Engineer: The target is a DUF2283 domain-containing protein from the FCB group, possibly a single domain of it: MKVTYDQQTDTLSVILRNDVAVVDSDEEKQGVVLDYGEDGHLVSIEVLEASSWVTDATHVDFERTGQ

The starting binder is a nanobody, numbered sequentially along its chain: QVQLVESGGGLVQAGGSLRLSCAASGRTSSLRATGWFRQAPGKEREIVGAIHLSIGLAYYADSVRGRVTISRDYAQNTVYLQMNSLKPEDTAVYYCAAIGLGGRTRYSDEDDYDYWGQGTQVTVSS

Co-folded model of the target and the binder:
Amino acid sequence: MKVTYDQQTDTLSVILRNDVAVVDSDEEKQGVVLDYGEDGHLVSIEVLEASSWVTDATHVDFERTGQ
Amino acid sequence: QVQLVESGGGLVQAGGSLRLSCAASGRTSSLRATGWFRQAPGKEREIVGAIHLSIGLAYYADSVRGRVTISRDYAQNTVYLQMNSLKPEDTAVYYCAAIGLGGRTRYSDEDDYDYWGQGTQVTVSS
């Protein structure tokens, strides 16, 4: 899983499958884009205008819970 | 508010290679993907492939079966179509097109593309 922040577009991306091409995208809710592969499953999630909504787009805490 | 300009078309011998460029200008930060389409004489326009601009991965139509590569130079707002092992049936006008933000989009559906270049001719001689 890869997380990127693109300063040019102000977009935070969570890439779930980094070897699958996107063939379909959906912005059903404003500011959140869901990207799908040919198998119909999710490839990535994008948060648009991320600097307006994310506390710190340059910092990620990853934490395993429920262990 | 986005302009696309193709370049790099021309005459090439069968088995040869050619690289097309698609330079974008204007409000390019709104673009989600860039696609390449082609239209041969007497045929309907068809998808060649498309690249997701944020992820940088491309998908390709079956008709080009591993003979093409789509890449991007993000800093230059330019997308490339590298074509190898060219055949006479690859002769067509090649178009770049781009998808903006919003709604549901299918990258193979030309009706979902918001911006279009004027096209560049590729001719493959036998």

Analyst: Every structure and binding outcome here is a prediction from modelled complexes, not a measurement.

Engineer: The first trial is R32S/H52R/Y107L. Binder R32 in CDR1 forms a salt bridge with target E27, H52 in CDR2 hydrogen-bonds to target D35 and E46, and Y107 in CDR3 lies along target V22 to S25. Does the binder hold on any differently?

Analyst: Yes, its predicted hold weakens. No reliable bound arrangement emerges, so I can't describe new contacts or single out a mutation. The starting sequence remains the working design.

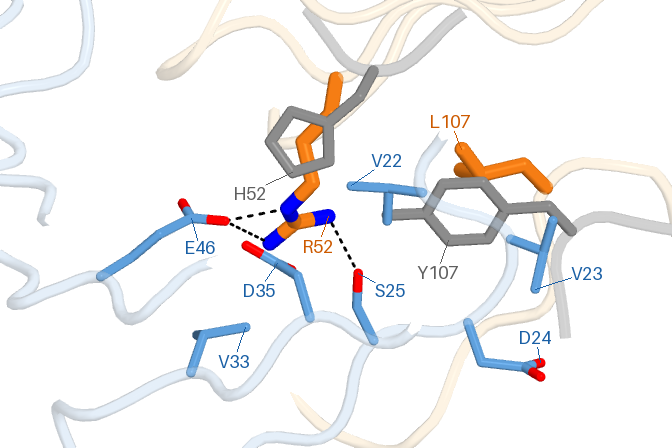
H52R and Y107L near target V22 to S25, D35 and E46, with old side chains gray, new ones orange and target residues blue. Each close-up shows one of several predicted models, with close polar atoms joined by dashes; the discussion ignores those that don't recur across predictions.

Engineer: Next is R32Q/L101Y. Besides pairing with E27, R32 rests on target S25 and V33, while L101 in CDR3 touches target L48. Is binding preserved, improved or reduced?

Analyst: Improved, in the prediction, and this becomes the working design. Q32 gives up the salt bridge but hydrogen-bonds to S25. Y101 spreads over target V33, E46 and L48 and hydrogen-bonds to E46. Tyrosine plausibly suits this mixed patch, offering a ring to the nonpolar residues and a hydroxyl to the acid, though either mutation could contribute.

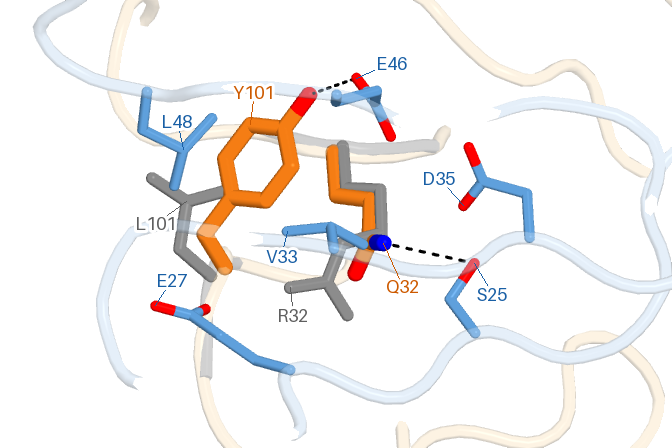
R32Q and L101Y with target S25, E27, V33, E46 and L48.

Engineer: Now L57V/T105K. L57 in CDR2 currently leans on target N18, and T105 in CDR3 pairs its backbone with that of target S25. What would you anticipate?

Analyst: A predicted improvement, so both mutations carry forward. V57 settles against the target loop at D19, V20 and A21, and K105 keeps the backbone bond, although binder Y107 lets go of S25. The shorter valine may fit the loop better, or lysine may suit the acidic surroundings.

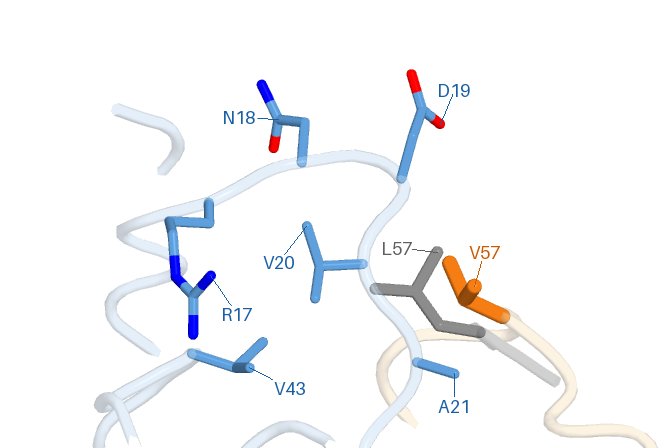
L57V beside target R17 to A21.

Engineer: How does I55F/A58L/R104Y look? In CDR2, I55 sits on target I15 and A58 grazes target A21. R104 in CDR3 has a salt bridge to target D24.

Analyst: Very poor: modelled binding deteriorates sharply. F55 reaches target S13 and E46, L58 meets target V22, and Y104 hydrogen-bonds to D24, with binder R106 taking over the salt bridge. But binder H52 loses V22, and V57 loses target V20 and A21. The added bulk may displace CDR2.

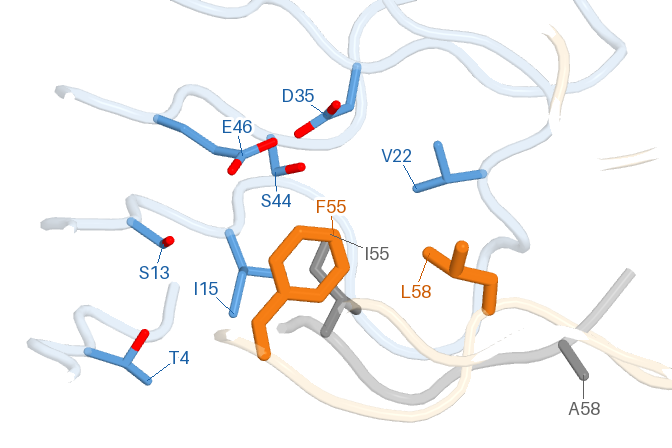
I55F and A58L with target S13, I15, V22 and E46.

Engineer: Take A58M/R104A/K105L. A58 hardly reaches the target, R104 lies against its D24 and D26, and K105 bonds to its S25 through the backbone. Does the grip change?

Analyst: Yes, it is predicted to loosen greatly, and the model finds no convincing complex. Removing positive charges beside an acidic strand could be costly, as could enlarging position 58, but neither explanation is isolated.

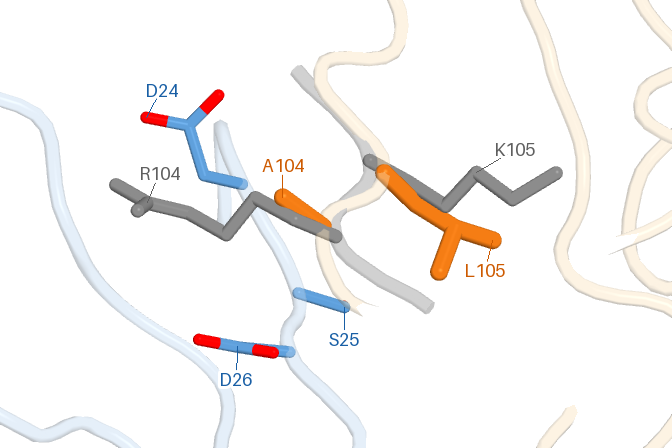
K105L and R104A beside target D24, S25 and D26.

Engineer: With Y59R/R106K, is binding preserved, improved or reduced? Y59 in CDR2 contacts target V23 and E38, and R106 in CDR3 only brushes target V23 and D24.

Analyst: Preserved, by prediction, so the working design stays. R59 forms a salt bridge with E38, and K106 remains peripheral. The new charge pair may simply offset the lost ring packing.

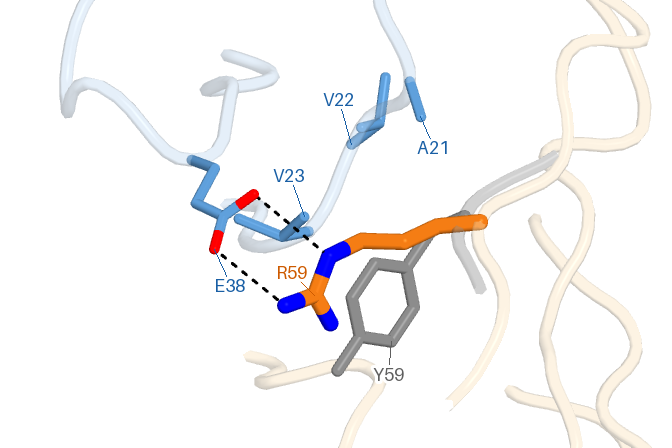
Y59R with target V23 and E38.

Engineer: What would you anticipate from V57M/Y107N? V57 nestles against target D19 to A21. Y107 covers target V22 and V23 and pairs with the V23 backbone.

Analyst: A decline in computed binding. M57 shifts toward target N18 and off A21. N107 keeps the V23 contacts but exchanges packing on V22 for a hydrogen bond to its backbone. Binder Y59 also leaves target E38. A longer side chain at 57 may fit less well, or asparagine may cover the valines poorly.

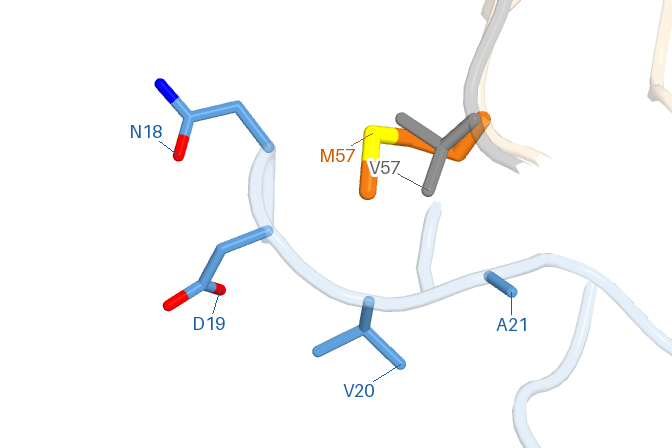
V57M beside target N18 to A21.

Engineer: How does Q32T/V57Y look? Q32 hydrogen-bonds to target S25, and V57 again starts on target D19 to A21.

Analyst: Poor; predicted binding falls. T32 scarcely reaches S25, probably because it is too short. Y57 hydrogen-bonds to the D19 backbone but, like methionine, trades A21 for target N18. Binder Y101 also stops packing against target E46. New hydrogen bonds here and elsewhere apparently don't compensate.

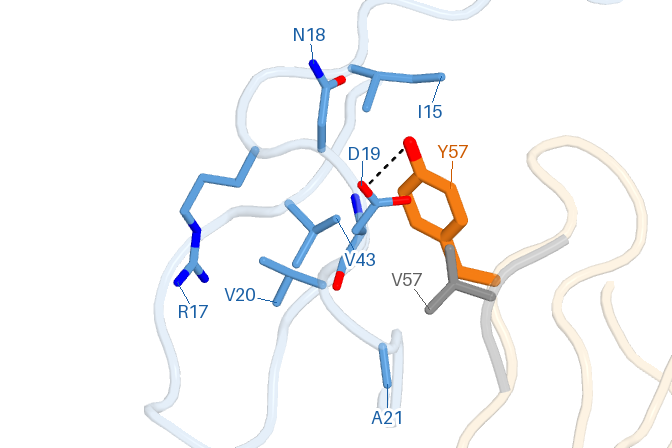
V57Y beside target R17 to A21.

Engineer: Consider S54M/Y101F/Y107E. S54 in CDR2 just skims target S13 and E46, Y101 hydrogen-bonds to E46, and Y107 covers target V22 and V23. Does the binder hold differently?

Analyst: Yes, far more weakly in the model. M54 gains packing on target D6, T11 and E46. F101 keeps target V33 and L48 but, lacking the hydroxyl, loses E46. E107 retains only its backbone bond to V23. Losing the hydroxyl and bringing a negative charge toward an acidic surface are both plausible costs.

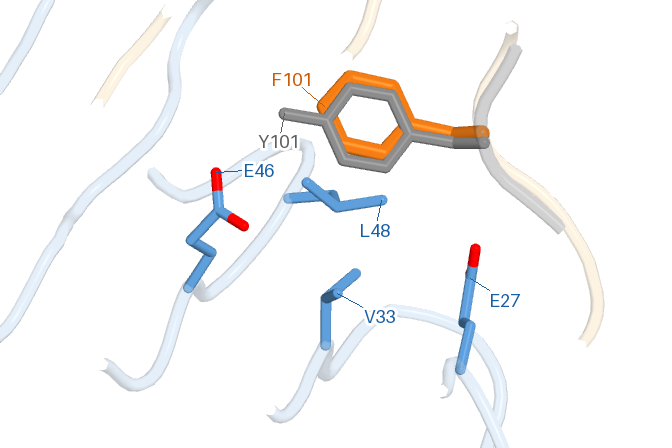
Y101F with target V33, E46 and L48.

Engineer: Is binding preserved, improved or reduced after Y59N/Y107L? Y59 touches target V23 and E38, and Y107 lies over target V22 and V23.

Analyst: The prediction is that it's preserved, and the working design is unchanged. N59 moves to target A21, while L107 keeps both packing and backbone pairing with V23. Binder H52 and S54 add hydrogen bonds to target D35 and E46, respectively. Neither tyrosine seems indispensable, and Y107L alone may not explain the first trial.

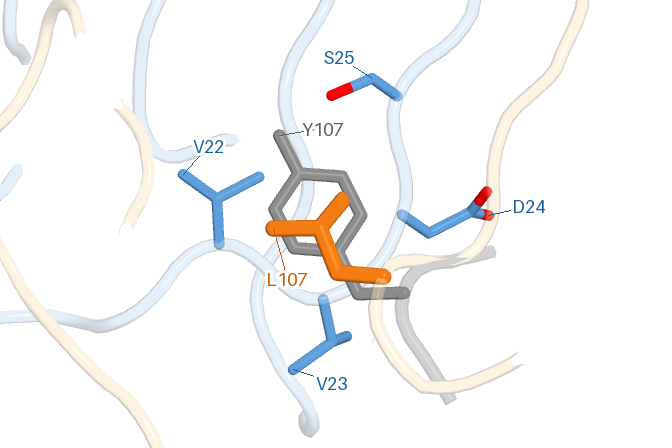
Y107L beside target V22 to S25.

Engineer: What do you anticipate for H52N/S54R/G100S? H52 touches target V22 and hydrogen-bonds to target E46, S54 makes only glancing contact, and G100 in CDR3 has no lasting partner.

Analyst: An improvement in predicted binding, making this the working design. R54 lies against target D6 and T11 and forms a salt bridge with D6. N52 keeps the histidine's contacts, S100 still has none, and binder I55 gains target V22 and S44. Arginine's reach and charge are the likeliest explanation, though the mutations arrive together.

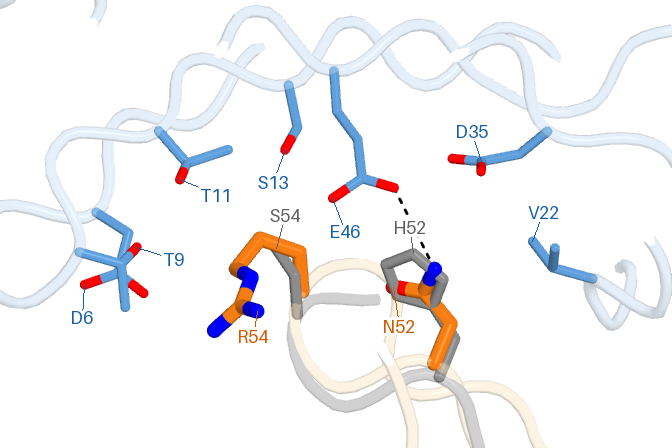
S54R and H52N with target D6, T11, V22 and E46.

Engineer: How does S29D/G102N/Y107W look? S29 in CDR1 rests on target T9, G102 in CDR3 bonds through its backbone to target E27, and Y107 covers target V22 and V23.

Analyst: Very poor, with a large predicted loss. W107 adds contact with target S25, but D29 and N102 hardly engage the target. Binder N52 loses V22 and target E46, and R54 no longer packs on target D6. Glycine may permit a backbone shape that asparagine disturbs, and D29 could repel nearby acids.

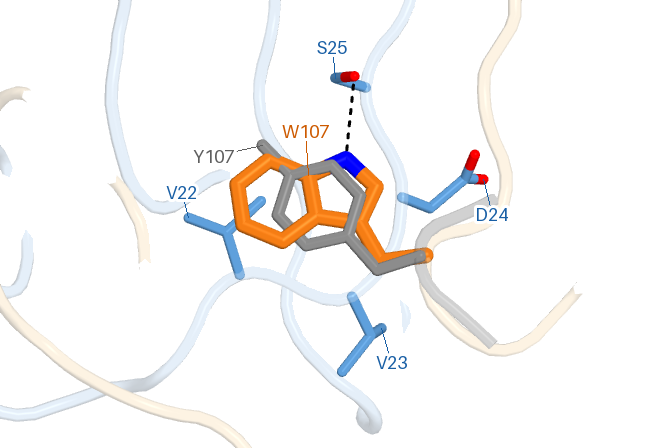
Y107W beside target V22 to S25.

Engineer: Next, Y59H/R104W. Y59 contacts target V23 and E38, while R104 pairs with target D24 and leans on D26. Any difference in hold?

Analyst: Not really; the prediction is about the same, so neither is kept. H59 retains both contacts and hydrogen-bonds to E38. W104 stays on D26, and binder R106 picks up the D24 salt bridge, which may cushion the loss of R104.

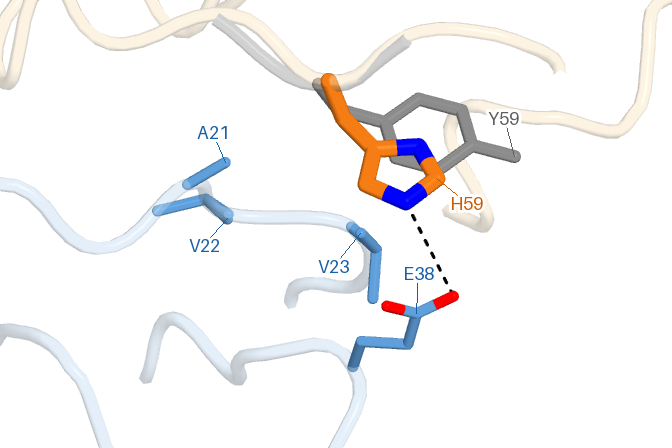
Y59H with target V23 and E38.

Engineer: Is binding preserved, improved or reduced with N52L/Y101P/K105F? N52 and Y101 each hydrogen-bond to target E46, and K105 pairs with the backbone of target S25.

Analyst: Greatly reduced in the prediction, with no dependable bound structure. Neither leucine nor proline has a side chain that can hydrogen-bond to E46, and proline may distort CDR3. Those are chemical guesses, and K105F could also matter.

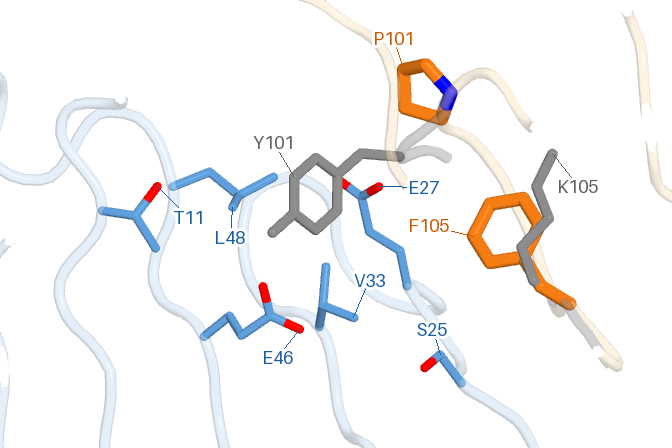
Y101P and K105F with target S25, V33, E46 and L48.

Engineer: What would you anticipate from R54A/Y101R? R54 has its salt bridge to target D6, and Y101 spans target V33, E46 and L48.

Analyst: A predicted decline. A54 touches E46 but loses D6 and target T11. R101 makes a salt bridge to E46, hydrogen-bonds to T11 and keeps L48, yet leaves V33. Apparently the new charge pair doesn't cover those losses.

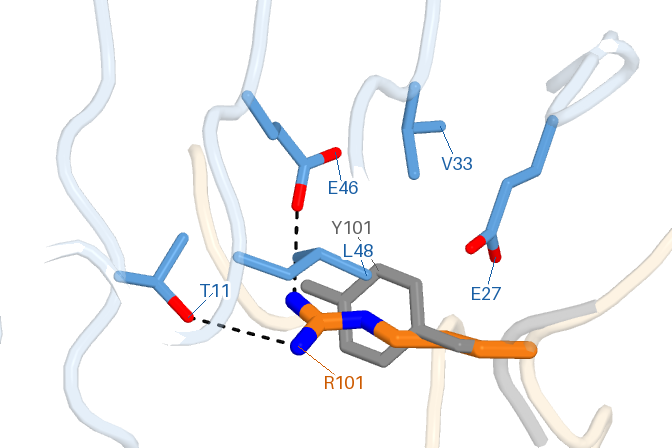
Y101R with target T11, V33, E46 and L48.

Engineer: And how does R54A/Y101L look, starting from those same R54 and Y101 contacts?

Analyst: Poor; modelled binding drops. A54 again gives up target D6, and L101 touches only target L48. Binder N52 also loses its bond to target E46. Since both trials share R54A, the missing arginine could explain both, leaving tyrosine's own contribution uncertain.

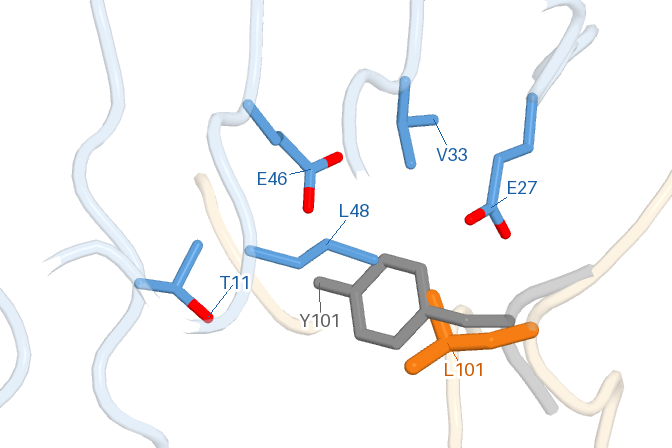
Y101L with target V33, E46 and L48.

Engineer: Now R54N/V57W. R54 engages target D6 and T11, and V57 sits against target D19 to A21. Does the hold change?

Analyst: Yes, it is expected to slacken. N54 hydrogen-bonds to target S13 and E46 instead of reaching D6. W57 touches the same residues as valine, so the lost salt bridge is the more visible explanation, although tryptophan's bulk may contribute.

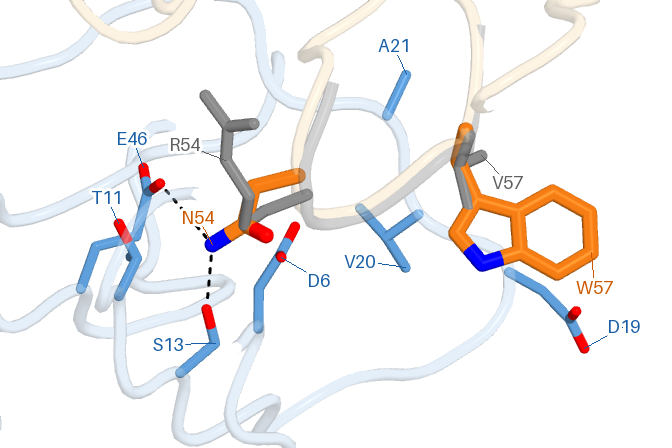
V57W and R54N with target D6, S13, D19 to A21 and E46.

Engineer: Is binding preserved, improved or reduced following I55R/G102N/G103D? I55 packs against target I15, V22 and S44, and both CDR3 glycines use their backbones to bond to target E27.

Analyst: Reduced, according to the prediction. R55 keeps I15 and hydrogen-bonds to the target backbone at R17, N18 and V20, but leaves V22 and S44. N102 again loses the E27 bond. D103 keeps its backbone bond but puts an acid near another acid. Any of these could contribute.

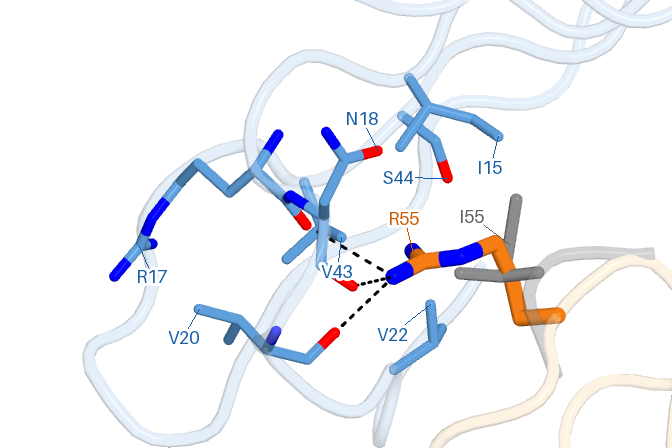
I55R with target I15, R17, N18, V20, V22 and S44.

Engineer: Which design comes out best overall?

Analyst: The working design carrying R32Q/H52N/S54R/L57V/G100S/L101Y/T105K. Its modelled interface is confident, and it is predicted to bind far better than the start: QVQLVESGGGLVQAGGSLRLSCAASGRTSSLQATGWFRQAPGKEREIVGAINLRIGVAYYADSVRGRVTISRDYAQNTVYLQMNSLKPEDTAVYYCAAISYGGRKRYSDEDDYDYWGQGTQVTVSS

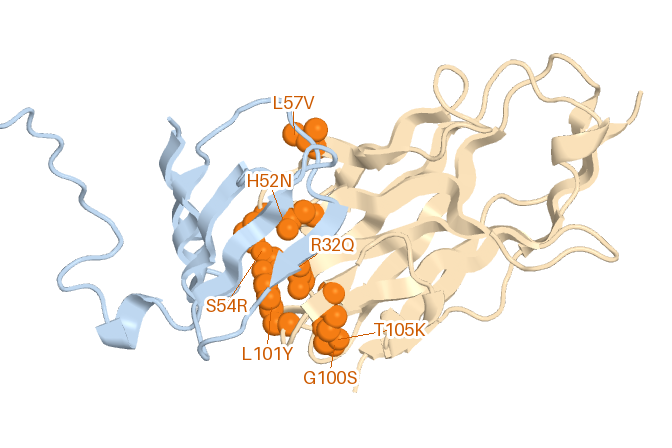
The final complex, with the target pale blue, the binder pale orange and side chains that differ from the start as orange spheres.

Engineer: So what does this target want from a binder?

Analyst: The predictions favor backbone pairing along the target's V23 to E27 stretch, supplied by binder G102, G103, K105 and Y107. Around that, they favor partners for the target's acids: arginine at 54 for D6, asparagine at 52 and tyrosine at 101 for E46, and an arginine at 104 or 106 for D24. Y101 also covers target V33 and L48, Q32 reaches target S25, and framework Y74, never varied, contacts target D6 and Q8.

Compact nonpolar side chains are favored at binder 55 and 57, against target I15, V22 and the D19 to A21 loop. Position 59 is tolerant, and 107 accepts leucine alongside Y59N.

The predictions disfavor extra bulk at 55, 57 and 58, added acids at 29, 103 and 107, and replacing R54, Y101 or G102. Each warning rests on combined mutations, so it describes a pattern rather than an isolated effect.